The target was a peptidase C39-like domain-containing protein from Eubacteriales.

Target sequence: MTGNSTFEYYNANRDGKNVGDCTVRAISVALDQDWDTTYWGLCWEGYLAADMPSGNPVWGKYLRRKGWRRYLPEYEDMTVQEFAHEHPYGVYLLALDTHIVCVFDGRIVDTWNSGGKTVLYYWMED

Starting nanobody, numbered sequentially rather than by an antibody scheme: QVQLVESGGGLVQSGDSLRLSCTASGRLSDLYYVGWYRQAPGKRRELVADIDDEDDTHYADSVKGRFTISRDNTKDTVYLQMNSLKPEDTAVYYCNAQGSYSLRLYWGKGTQVTVSS

All structures and outcomes here came from prediction, not measurement, and real binding may differ.

## Variant 1: position 103

Changing L to I at position 103, in the binder's CDR3, left the ranking about the same. The starting design could not be placed reliably on the target. I103 was modelled against target L120, but this exchange of similar hydrophobic side chains brought no advantage, and the start remained the current lead.

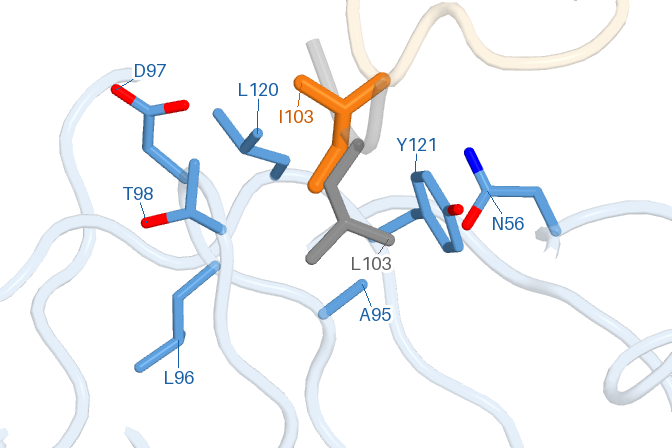
L to I at binder position 103, with the old side chain gray, the new one orange, and target residues including L96, L120 and Y121 blue. Only one of the repeated predictions is pictured each time, with dashes for its possible hydrogen bonds; some don't hold up in repeat predictions, and the text doesn't count them.

## Variant 2: position 102

The variant with S to T at position 102, also in CDR3, ranked lower and was dropped. T keeps the hydroxyl and adds a methyl group, but neither design had a dependable binding mode, so no contact explained the decline.

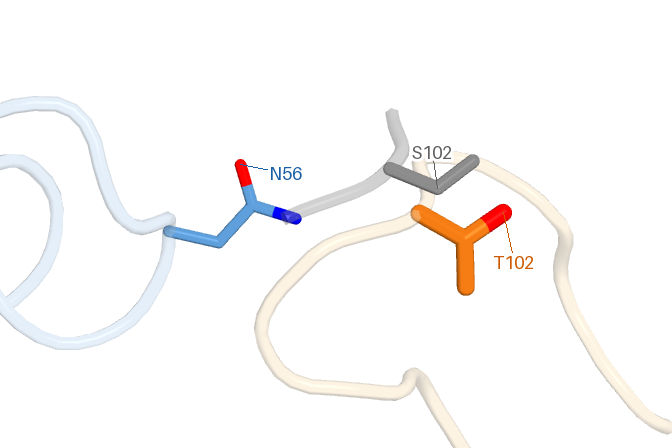
S to T at binder position 102, shown with target N56.

## Variant 3: position 100

S to I at position 100 ranked lower as well. It put a branched hydrophobic side chain in place of a small polar one in CDR3. The binder's placement stayed uncertain, leaving the cause unclear, and S100 was retained.

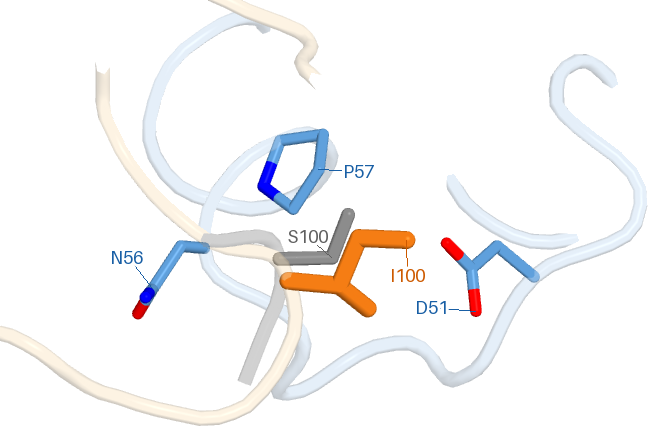
S to I at binder position 100, shown with target D51, N56 and P57.

## Variant 4: position 102

With S to K at position 102, the design ranked lower. The long, positively charged side chain did not settle the binder on the target, so again there were no contacts to interpret. The start was still the current lead.

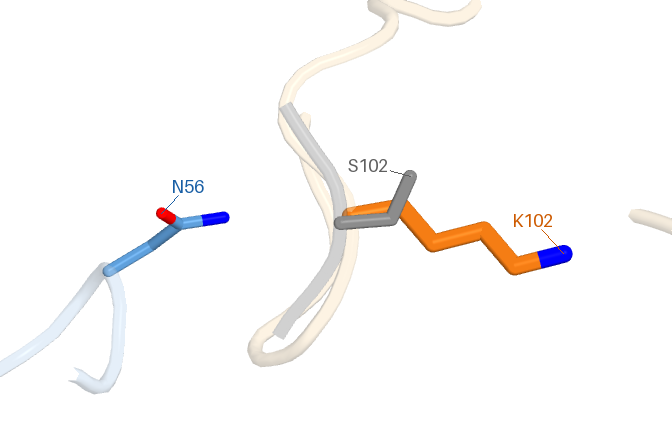
S to K at binder position 102, shown with target N56.

## Variant 5: position 103

L to N at position 103 ranked far higher and became the current lead. The binder now had a defined position, with N103 resting against target A95 and Y121 and hydrogen bonding to Y121 and the backbone of L96, all in strands. N is close to L in size, but its amide can donate and accept hydrogen bonds. That probably let it anchor CDR3 in a way that L and I could not.

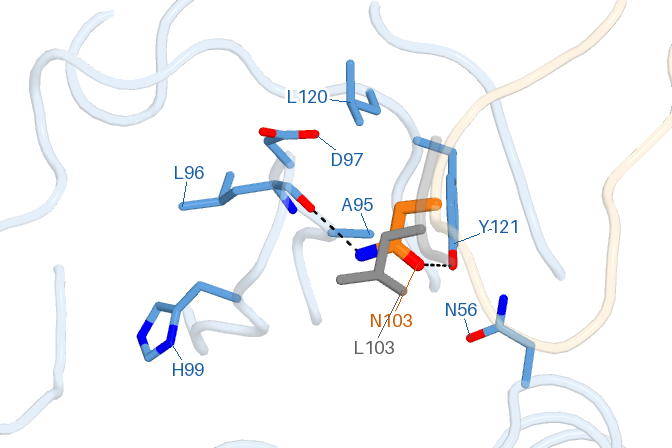
L to N at binder position 103, among target residues including A95, L96 and Y121.

## Variant 6: position 96

N to F at position 96, at the base of CDR3, made little difference to the ranking. N96 had hydrogen bonded to target R70, whereas F96 found no lasting partner. Elsewhere, binder Y37 gained a hydrogen bond to the backbone of target L72, and binder L105 lost contact with target Y121. The gains and losses may have cancelled, and the change was not kept.

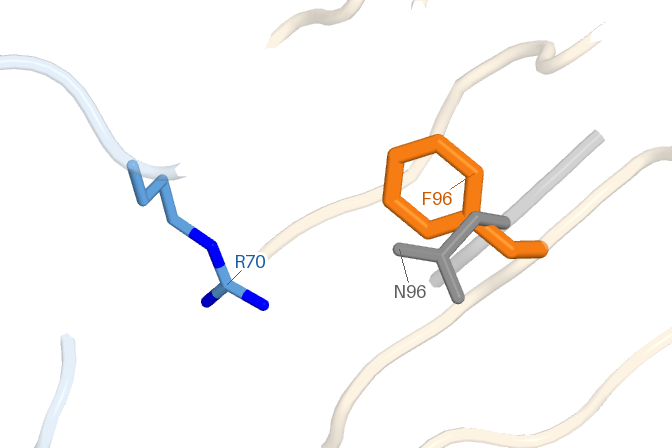
N to F at binder position 96, shown with target R70.

## Variant 7: position 57

The ranking held about level with T to Q at position 57, in CDR2. Both side chains only grazed target R64, so the longer reach of Q apparently found no use. T57 stayed.

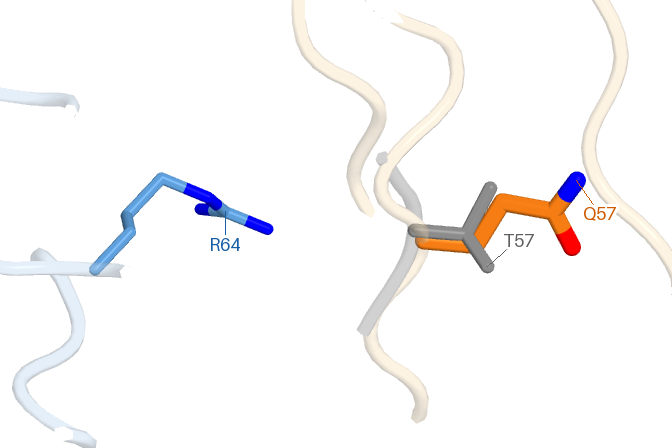
T to Q at binder position 57, shown with target R64.

## Variant 8: position 99

G to D at position 99 ranked about the same as the current lead and was set aside. Either residue hydrogen bonded to target N56 through its own backbone. The acidic side chain was tolerated at this point in CDR3 but added no contact.

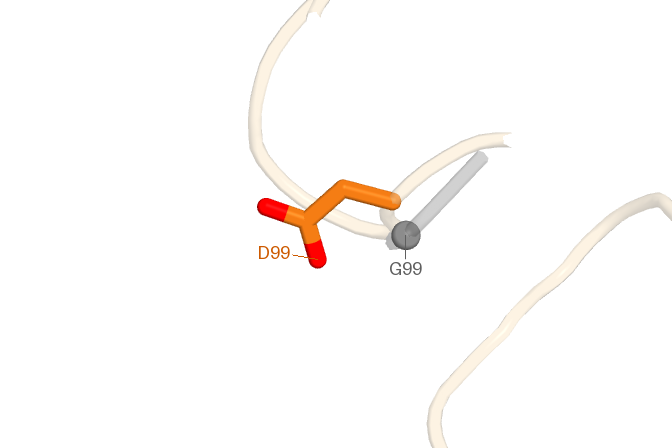
G to D at binder position 99, with no target residue near enough to be drawn.

## Variant 9: position 100

S to A at position 100 left the ranking essentially unchanged. Like S100, A100 used its backbone to hydrogen bond with target N56 and lay against P57, suggesting that the hydroxyl was dispensable. Binder H58 lost its hydrogen bond to target R69 at no evident cost. The current lead stood.

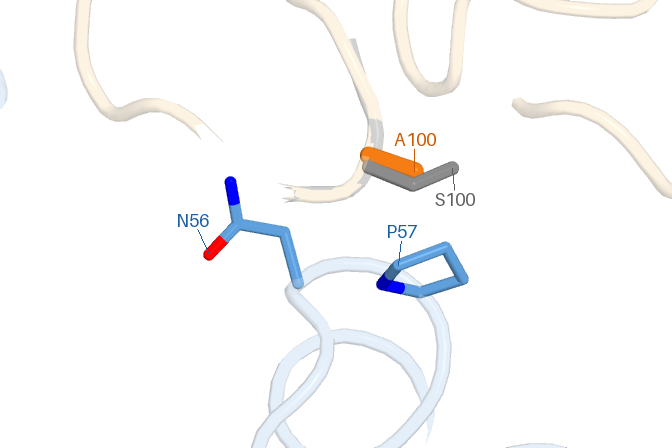
S to A at binder position 100, shown with target N56 and P57.

## Variant 10: position 53

After D to K at position 53, in CDR2, the design ranked about the same. Both residues merely brushed target P57, which probably explained why even a charge reversal mattered so little. D53 was retained.

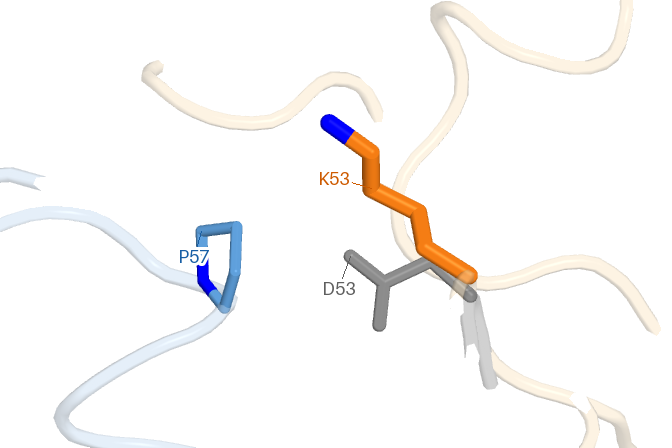
D to K at binder position 53, shown with target P57.

## Variant 11: position 100

S to G at position 100 also ranked about level and was not adopted. G100 kept the backbone-to-backbone hydrogen bond with target N56 but gave up the other bonding to N56 and the contact with P57. Binder R44 gained a hydrogen bond to the backbone of target E74, while binder H58 lost its bond to target R69. The main chain seemed to supply what mattered most here.

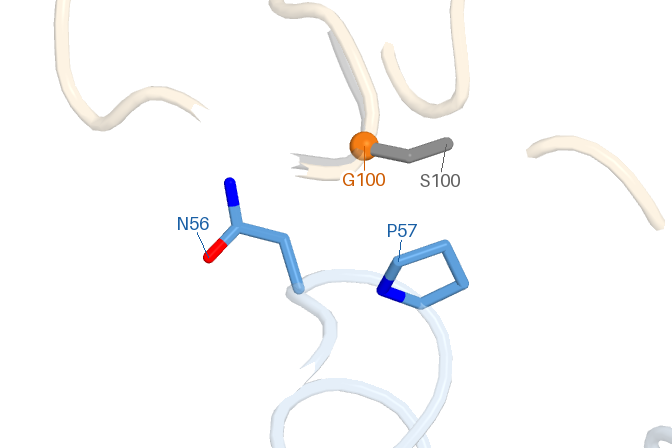
S to G at binder position 100, shown with target N56 and P57.

## Variant 12: position 58

The variant carrying H to I at position 58, in CDR2, ranked higher and took over as the current lead. H58 had touched target R69 and hydrogen bonded to R69 and D126. I58 gave up those bonds and nestled against both R64 and R69. Binder Y33 also gained contact with target R64, and binder R104 formed a salt bridge with target D97. Arginine has a hydrocarbon stem beneath its charged tip, which may have suited I, though the gains elsewhere could also have contributed.

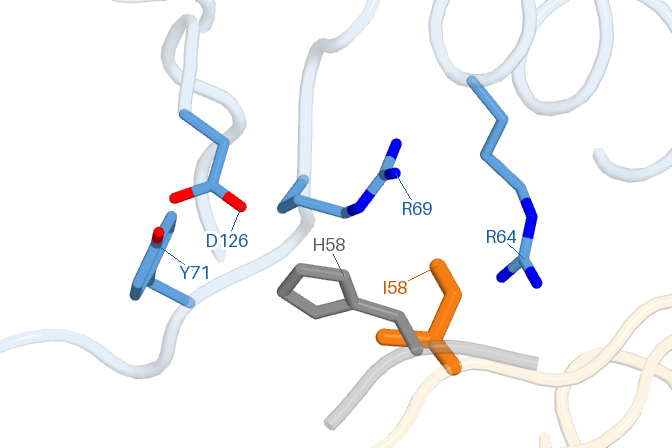
H to I at binder position 58, shown with target R64, R69, Y71 and D126.

## Variant 13: position 103

N to R at position 103 ranked far lower and was discarded. The contacts of N103 with target A95, L96 and Y121 gave way to a complex that could no longer be modelled reliably. R can also hydrogen bond, but it is much longer and charged. Taken with L and I, this suggested that the site needed both compact size and a polar group.

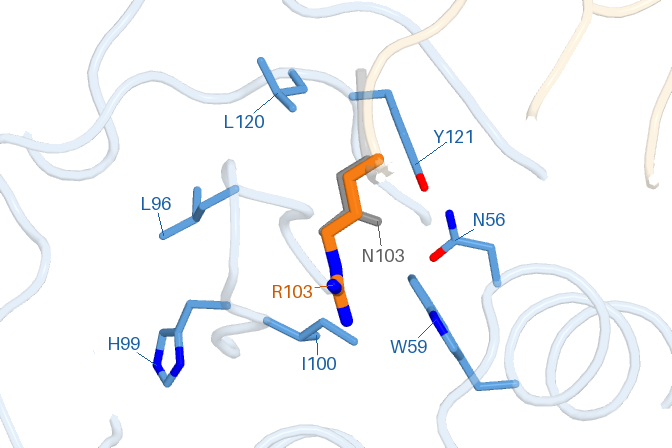
N to R at binder position 103, among target residues including L96, H99 and Y121.

## Variant 14: position 33

Y to Q at position 33, in CDR1, ranked lower. Y33 had lain along a target helix, touching P57, G60 and R64 and hydrogen bonding to the backbone of N56, P57 and K61. Q33 offered only a hydrogen bond to R64. Binder Y32 gained contact with target G60, and binder D52 a salt bridge with target R64, but these apparently could not replace the broad aromatic ring and its hydroxyl. Y33 was kept.

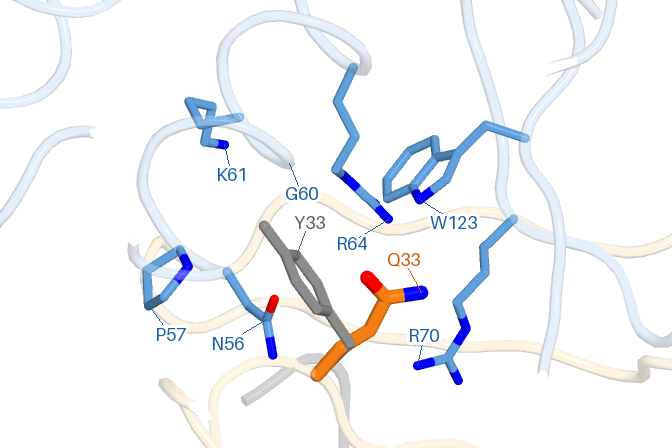
Y to Q at binder position 33, among target residues including N56, P57, G60, K61 and R64.

## Variant 15: position 52

With D to Y at position 52, in CDR2, the design ranked higher and became the current lead. D52 had formed a salt bridge with target K61, whereas Y52 leaned on R64 and hydrogen bonded to R70. Binder E54 also lost its salt bridge with K61, and binder Y33 its contact with R64. A ring that could lie against one arginine while its hydroxyl reached another was plausibly worth more than the charge pairs, which often contribute little when exposed to water.

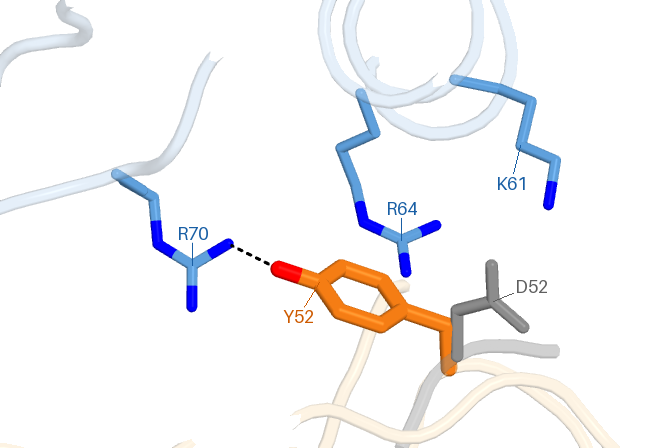
D to Y at binder position 52, shown with target K61, R64 and R70.

## Variant 16: position 100

S to K at position 100 ranked higher and was carried forward. K100 preserved the backbone hydrogen bonds to target N56 and the contact with P57, and neighbouring binder Y101 gained contact with target D51. K100 made no salt bridge, so its own contacts did not explain the improvement. A small adjustment of CDR3 was one possibility.

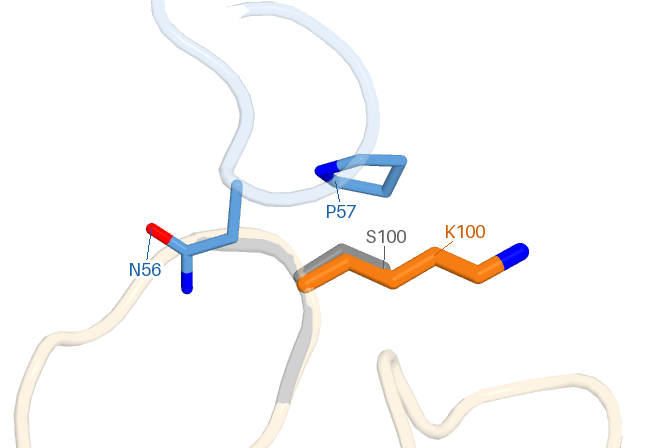
S to K at binder position 100, shown with target N56 and P57.

## The final design

The best design combined L to N at position 103, H to I at position 58, D to Y at position 52 and S to K at position 100. It ranked far higher than the start, and its interface was predicted with confidence.

Final sequence: QVQLVESGGGLVQSGDSLRLSCTASGRLSDLYYVGWYRQAPGKRRELVADIYDEDDTIYADSVKGRFTISRDNTKDTVYLQMNSLKPEDTAVYYCNAQGKYSNRLYWGKGTQVTVSS

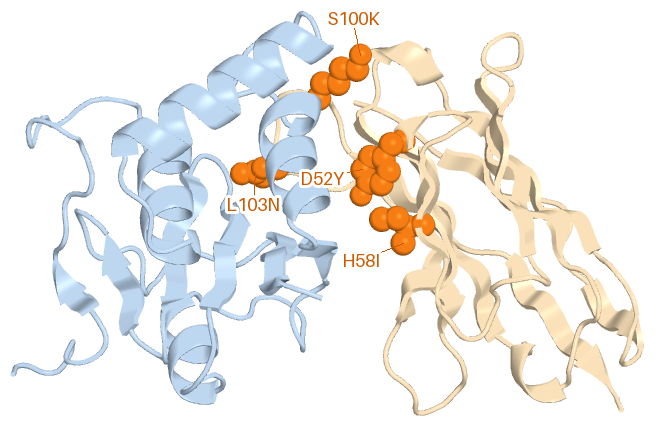
The whole final complex, with the target pale blue, the binder pale orange and the side chains that differ from the start as orange spheres.

## What the predictions favored

The clearest preference was for a compact amide at binder position 103, bonding to target Y121 and the L96 backbone. Hydrophobic L and I and the long, charged R all fell well short. Around this anchor, binder Q98 and L105 also met Y121, and binder R104 paired with target D97.

Binder positions 99, 100 and 102 held target N56 through their backbones, while binder Y101 reached target D51 and G55. K was favored at position 100, with A and G about equal to S. I at 100 and T or K at 102 ranked lower, though they were tested only before the binder had a settled position.

Near target R64, R69 and R70, the predictions favored side chains that could lie against arginine, namely Y at binder position 52 and I at 58. Binder D50 and D56 supplied complementary charge, D50 to target R70 and D56 to K61 and R64. Y was preferred over Q at binder position 33, although in the final model it engaged target R70, and binder Y32 covered N56 and P57. Framework residues Y37, R45 and W107 gathered around target L72, an untested part of the interface.

The changes tried at binder positions 53, 57, 96 and 99 offered nothing. The main things to avoid were giving up N103, replacing the ring of Y33 with Q, and assuming that a hydrogen bond or salt bridge must outweigh close packing.